A surface rich in lysine and arginine, with exposed hydrophobic side chains among them, poses a mixed chemical problem: a binder must cover nonpolar groups without burying charges unpaired. The site on the Flavobacterium plasmid stabilization system protein ParE was of this kind, formed mainly by an N-terminal strand and neighbouring helices. The binder was a nanobody. All structures here were computed, and every effect on binding is a prediction drawn from them, not a measurement.

Target sequence: MRKLVLTTLARENLKDVFEFIEAEFGVNSRVKFANKVSKSLNLIVKNPELFPKSELNIRIHKCVITKQSTLYYTYTIKEIKVLSVFDTRQNPSKIKKFI

Starting nanobody: QVQLVESGGGLVQAGGSLRLSCAVSGRTSSDDGYGWFRQAPGKEREFVATISSFGGIILYADSVKGRFTISRDTAKNMVFLQMNSLKIEDTALYYCAVSRVEFELGFNSAEDFDYWGQGTQVTVSS

Backbone model:
């Protein structure tokens, strides 16, 4: 069984998304999201090739967790490393700050 | 420092159920991970289940998935392992553990856990 490792960035990304979802939609929505993350991670551990490779780097895979959240990871024989989590719900707010 | 005390082990027939409890005391953090590991005689300690403190991200070993459930009660500082459909192969000393160290450590490896309980014995008979 490969070791599952989350980078500091990936953990911070997930923490930010969990906090956002709970604040906007409540605890039940955060729990449902956590269950989807858990399901995705368990699938990746079983078969890291299950999800497609990223267009930016053929060694990086991308796993769509929800319509809004995507998880990026790489793996070796010994480990799976979650590199980052991107959530589109935060992008519209950042775009409006430039306007 | 963190202290962990497991309870709820015992003798049970195959197909039966047990619920393990882990009382957690001392300094805790919102970033701590919690886990259950087990060690059968003559074998290395193996991963059973882990749960993150924030978000509730959960992983299971393939051998227990669908039969065991990890949970926590943050108000009581308790971590639980509900074990259903027990098999003889589940016989082991079960340890509760805490990972205090940082976001880059894994959830499913014993070397990433910093504090350990003394363990509670689970014995499954035929």
């Amino acid at each position: 069984m490969r070791k599952l490792v989350l980078t500091t960035l990936a953990r911070e990304n997930l923490k930010d998304v969990f906090e956002f979802i709970e604040a906007e939609f409540g605890v039940n929505s955060r729990v449902k999201f956590a269950n989807k993350v858990s399901k995705s991670l368990n699938l990746i551990v079983k078969n890291p090739e299950l999800f497609p490779k990223s267009e930016l780097n053929i060694r990086i895979h991308k796993c769509v967790i929800t319509k809004q959240s995507t998880l990026y990871y790489t793996y070796t024989i010994k480990e799976i490393k979650v590199l980052s989590v991107f959530d589109t719900r935060q992008n519209p707010s950042k775009i409006k700050k430039f306007i | 420092q963190v202290q962990l005390v497991e309870s709820g082990g015992g003798l049970v027939q195959a197909g039966g159920s047990l619920r393990l409890s882990c009382a957690v005391s001392g300094r805790t953090s919102s970033d701590d991970g919690y886990g259950w590991f087990r060690q059968a005689p003559g074998k290395e300690r193996e991963f059973v289940a882990t749960i993150s403190s924030f978000g509730g991200i959960i992983l299971y070993a393939d051998s227990v998935k669908g039969r065991f459930t990890i949970s926590r009660d943050t108000a009581k500082n308790m971590v639980f392992l509900q074990m259903n459909s027990l098999k003889i192969e589940d016989t082991a000393l079960y340890y509760c553990a805490v990972s205090r160290v940082e976001f880059e450590l894994g959830f499913n490896s014993a070397e990433d856990f910093d504090y350990w309980g003394q363990g509670t014995q689970v014995t499954v008979s035929s």

Residues are numbered sequentially along each chain, not by an antibody convention. At the start, the nanobody's CDR2 lay against the target's helices, while CDR3 hydrogen-bonded to the strand.

## Trial 1: F107L

With F107L on the binder, predicted affinity roughly matched that of the starting design, which remained the working design. Phe107 in CDR3 had paired its backbone with target Leu4 and rested against target Leu6, whereas leucine only grazed Leu4. Binder Ile57 gained contact with target Ser38, but the contacts did not clearly explain the tolerance.

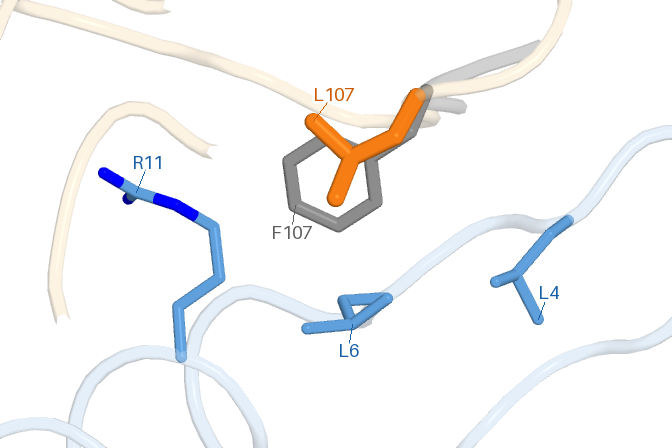
F107L beside target Leu4, Leu6 and Arg11, with the old side chain gray, the new one orange and target residues blue. Throughout, dashed lines are the polar contacts of just the one model drawn; the text counts only contacts that most of the models share.

## Trial 2: F103W and N108I

With F103W and N108I, predicted binding deteriorated sharply. In CDR3, Phe103 had touched target Thr8, and Asn108 had hydrogen-bonded to the backbone of target Arg2 and Leu4. The variant could not be placed reliably. An isoleucine side chain cannot form such bonds, a plausible cause, although neither mutation was tested alone.

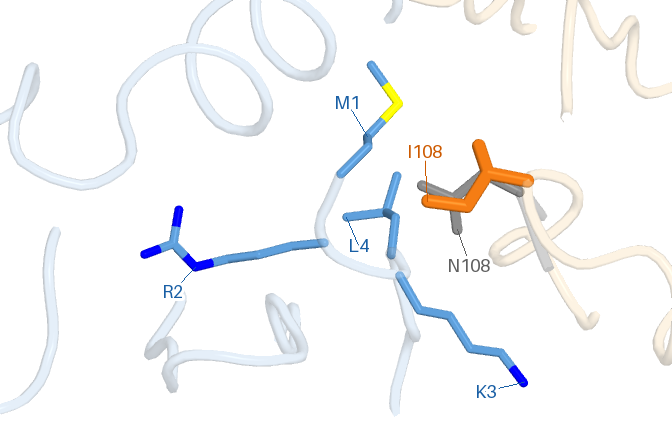
N108I beside target Met1, Arg2, Lys3 and Leu4.

## Trial 3: G55N

The G55N variant was predicted to bind the target worse. Gly55 in CDR2 had lightly brushed target Phe18, Arg30 and Ala34, and asparagine settled against Phe18. The loop may have needed glycine's small size or backbone freedom more than added contact.

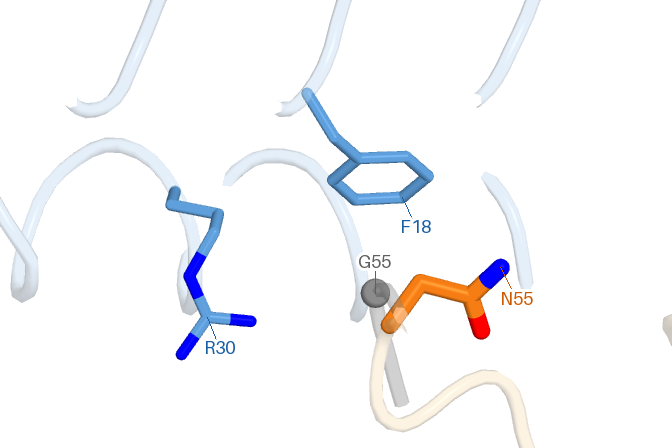
G55N beside target Phe18 and Arg30.

## Trial 4: L59V

The predicted effect of L59V was much weaker binding. Leu59 in CDR2 had nestled against target Leu4, Leu41 and Asn42, and the variant had no dependable modelled position. The shorter, β-branched valine probably could not fill this space between strand and helix.

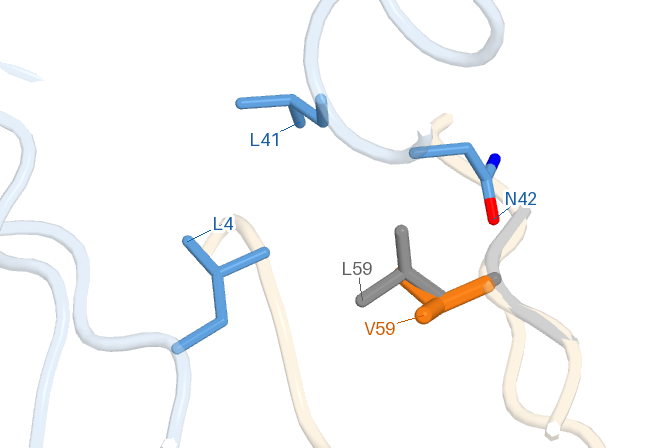
L59V laid onto the earlier design's pose, with target Leu4, Leu41 and Asn42.

## Trial 5: L105R

There was reason to expect that L105R made binding stronger, and it entered the working design. Both leucine and arginine at this CDR3 position only skimmed target Leu4, Val5 and Leu6, and a faint contact with target Arg11 disappeared. The contacts did not explain the gain.

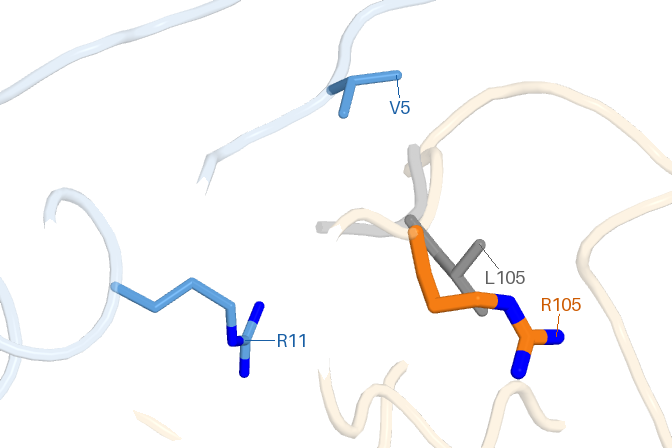
L105R beside target Val5 and Arg11.

## Trial 6: V101Y and G106D

Together, V101Y and G106D were predicted to be strongly affinity-reducing. Val101 in CDR3 had lain against target Arg11, but tyrosine found no lasting contact. Binder Asp106 formed a salt bridge to target Lys3 while binder Asp112 lost its own, so the new charge may merely have replaced an existing partner.

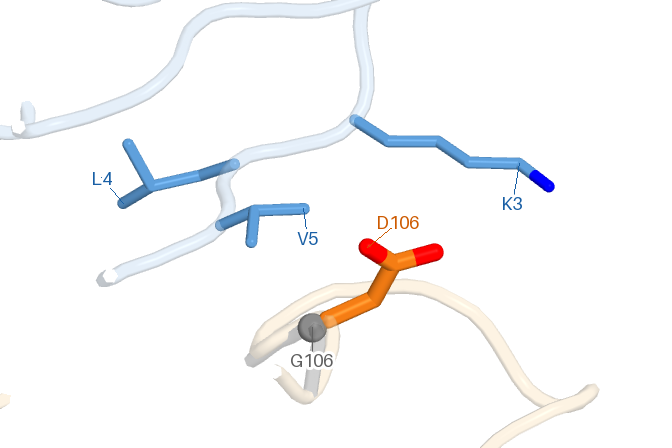
G106D beside target Lys3, Leu4 and Val5.

## Trial 7: F54K

With F54K on the binder, predicted affinity decreased relative to the working design. Phe54 in CDR2 had covered target Arg11, Leu14, Lys15 and Phe18. Lysine instead put a positive charge near Lys15, which lost its salt bridge to binder Asp31. Lost packing and repulsion probably both contributed.

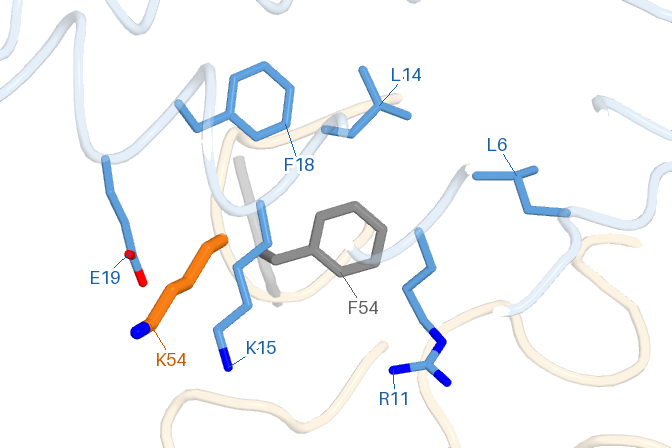
F54K among target residues including Arg11, Leu14, Lys15 and Phe18.

## Trial 8: E102D

With E102D, predicted binding persisted essentially unchanged, and the mutation was not kept. Glu102 in CDR3 had scarcely reached target Thr8, whereas aspartate formed a salt bridge with target Arg11. Binder Glu104 lost its packing against target Thr7, perhaps offsetting the new polar contacts.

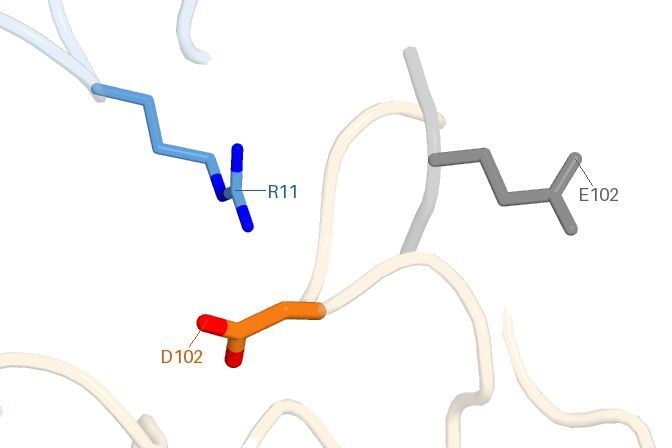
E102D beside target Arg11, with the old binder laid onto the new pose.

## Trial 9: E104Y

The E104Y variant was predicted to bind far worse. Glu104 in CDR3 had rested on target Thr7 and formed a salt bridge with target Lys81, while tyrosine only grazed target Leu6 and Arg11. A neutral ring apparently could not stand in for the carboxylate.

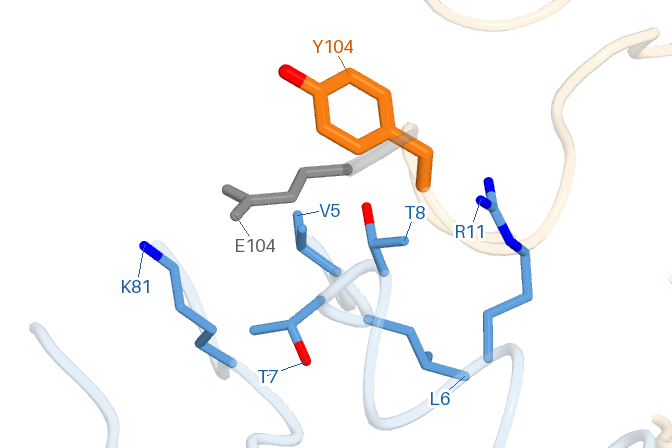
E104Y among target residues including Leu6, Thr7, Arg11 and Lys81.

## Trial 10: L59K

The expected effect of L59K was much weaker binding. No trustworthy arrangement replaced the one in which binder Leu59 met target Leu4, Leu41 and Asn42. Burying a charge there was presumably costly and, taken with valine, suggested that both shape and hydrophobicity mattered.

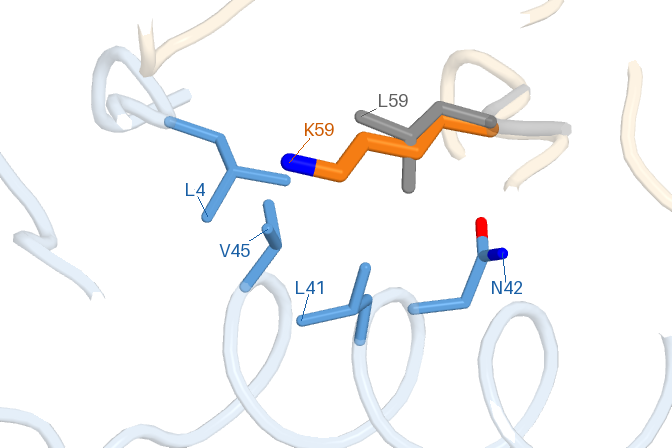
L59K laid onto the earlier design's pose, with target Leu4, Leu41, Asn42 and Val45.

## Trial 11: G33N and I58T

There was reason to expect that G33N with I58T strengthened binding, and both were carried forward. Position 33 in CDR1 had no persistent target contact before or after. Position 58 in CDR2 kept its backbone hydrogen bonds to target Ser38 and Asn42. Threonine may have suited these polar neighbours better, but its contribution was not isolated.

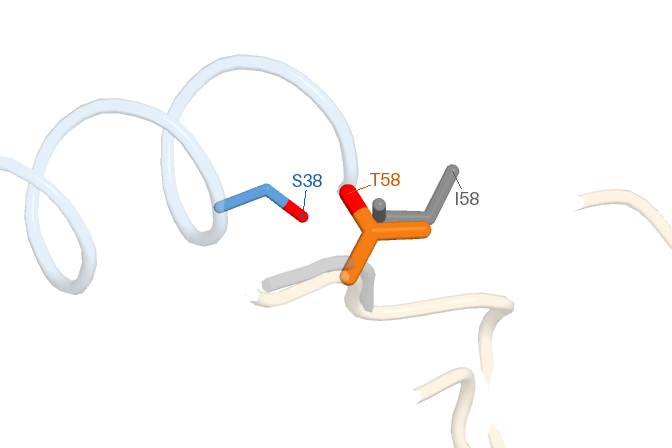
I58T beside target Ser38.

## Trial 12: G55S and T58S

The pair G55S and T58S was computed to be affinity-reducing. Binder Ser58 preserved the backbone hydrogen bonds. Binder Ser55 leaned on target Phe18, while neighbouring binder Phe54 lost its packing against target Arg11, Leu14 and Phe18. As with G55N, a side chain at position 55 may have disturbed the loop.

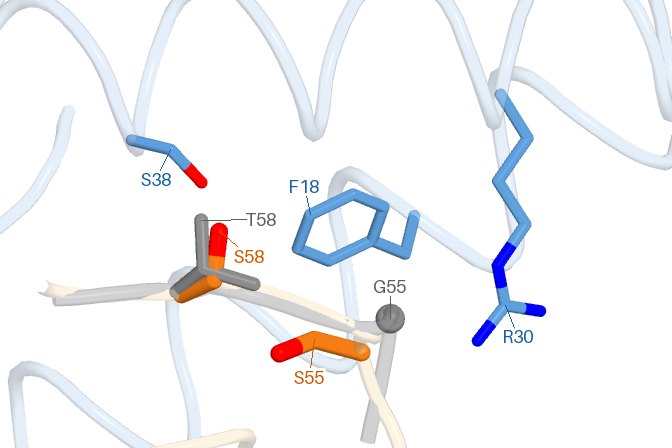
T58S and G55S with target Phe18, Arg30 and Ser38.

## Trial 13: E104S and F107E

With E104S and F107E on the binder, predicted affinity decreased greatly. Binder Glu107 retained the contacts with target Leu4 and Leu6 and added a salt bridge to target Arg11, but Ser104 lost hold of target Thr7 and Lys81. This agreed with E104Y in suggesting a need for Glu104, although F107E may also have carried a cost.

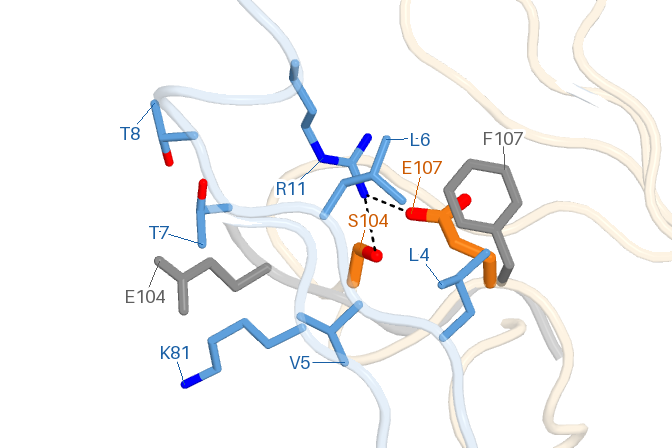
F107E and E104S with target residues including Leu4, Leu6, Thr7, Arg11 and Lys81.

## Trial 14: L59Y and N108Y

With L59Y and N108Y, modelled binding deteriorated severely. Binder Tyr59 kept contact with target Asn42 and Val45 but not Met1 or Leu4, and backbone hydrogen bonds from binder Thr58 and Tyr60 to Asn42 vanished. Binder Tyr108 spread across the target's N-terminus but lacked the hydrogen bond to Leu4. Either ring may have been too bulky.

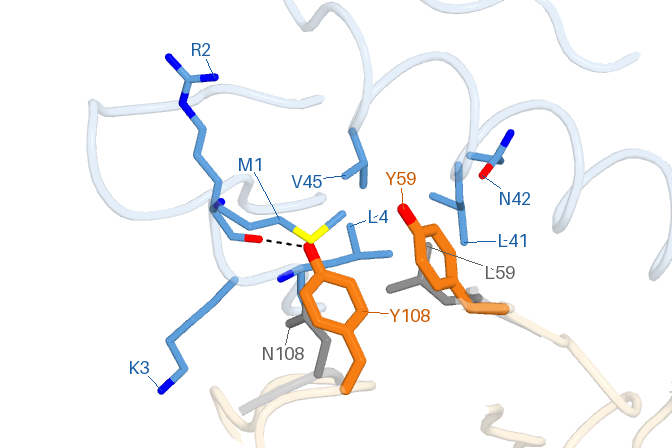
N108Y and L59Y with target Met1 to Leu4, Leu41, Asn42 and Val45.

## Trial 15: F103E and G106A

The variant with F103E and G106A was predicted to bind better and became the working design. Neither residue at binder position 103 held a steady contact. Binder Ala106 packed against target Lys3, which glycine had only brushed, and the lysine's salt bridge passed from binder Asp112 to Glu111. Closer packing, added negative charge near a basic surface, or both could have helped.

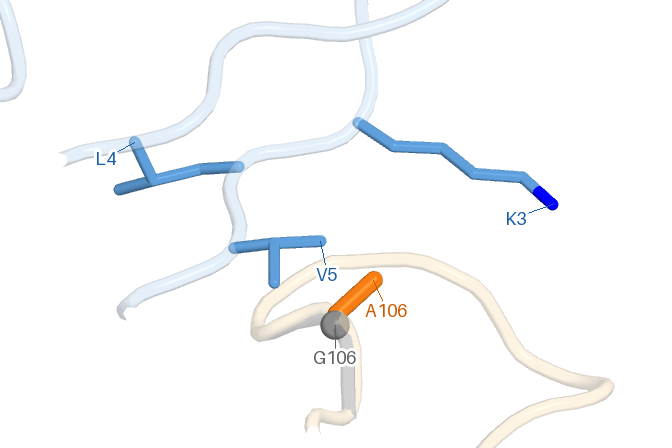
G106A beside target Lys3, Leu4 and Val5.

## Trial 16: R105K and N108D

For R105K with N108D, the predicted effect was weaker binding. Binder Lys105, like arginine, made only glancing contacts. Binder Asp108 kept the hydrogen bond to the backbone of target Leu4 but lost that to Arg2, possibly because aspartate lacks asparagine's amide donor. The effects of the mutations were not separated.

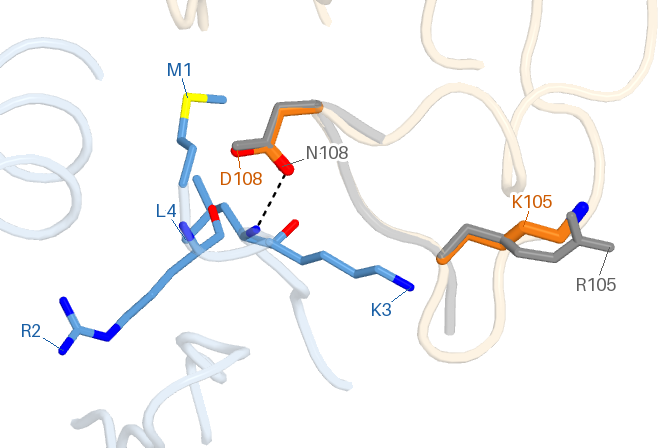
N108D and R105K with target Met1, Arg2, Lys3 and Leu4.

## Trial 17: D31Y and G55L

There was reason to expect that D31Y with G55L weakened binding. In CDR1, tyrosine traded salt bridges with target Arg11 and Lys15 for packing against Arg11 and a hydrogen bond to target Glu12. Binder Leu55 covered target Leu14, Lys15 and Phe18, seemingly displacing binder Phe54 from much of its patch. Either change could have been responsible.

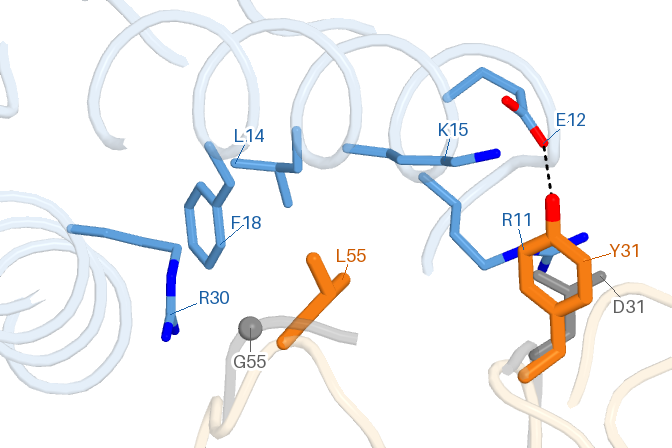
G55L and D31Y with target residues including Arg11, Glu12, Leu14, Lys15 and Phe18.

## Trial 18: A106S

A106S was predicted to be about affinity-neutral, and alanine was retained. Serine lay against target Lys3 just as alanine had, suggesting that a small side chain sufficed with or without a hydroxyl.

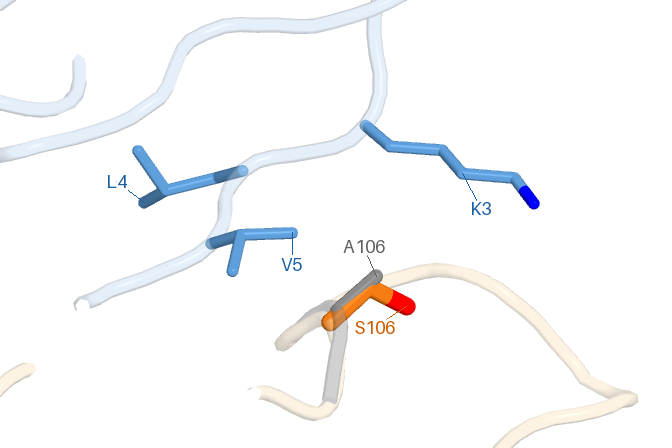
A106S beside target Lys3, Leu4 and Val5.

## The final design and the target's preferences

The best design carried G33N, I58T, F103E, L105R and G106A. It was predicted to bind far better than the starting nanobody, and its interface was modelled with confidence.

Final nanobody: QVQLVESGGGLVQAGGSLRLSCAVSGRTSSDDNYGWFRQAPGKEREFVATISSFGGITLYADSVKGRFTISRDTAKNMVFLQMNSLKIEDTALYYCAVSRVEEERAFNSAEDFDYWGQGTQVTVSS

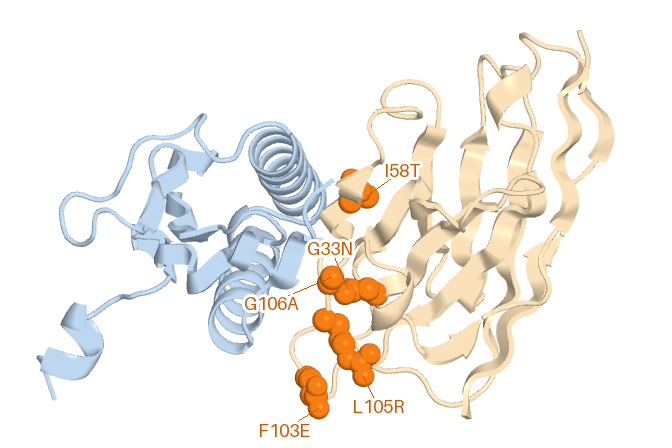
The final complex, with the target pale blue, the binder pale orange and side chains that differ from the start as orange spheres.

In CDR2, the predictions favored hydrophobic side chains of the right shape: binder Phe54 over target Leu14 and Phe18, and binder Leu59 between the target's strand and helix. They favored glycine at position 55, since every variant that replaced it fared worse. Binder Thr58 added a side-chain hydrogen bond to target Ser38 in the final model.

Along the strand, they favored an amide at binder position 108 to engage the target backbone, and a small residue at 106 beside target Lys3. Binder position 107 accepted phenylalanine or leucine. Acidic binder residues met the target's positive charges, with Glu104 at Lys81, Asp31 at Arg11 and Lys15, and Glu111 at Lys3. Of these, Glu104 had the most direct support.

The predictions argued against shortening or charging Leu59, placing a positive charge at 54, or removing the acid at 104, and, on the evidence of paired mutations only, against enlarging Leu59 or replacing Asn108. A new salt bridge did not by itself ensure stronger predicted binding when established contacts were lost alongside it.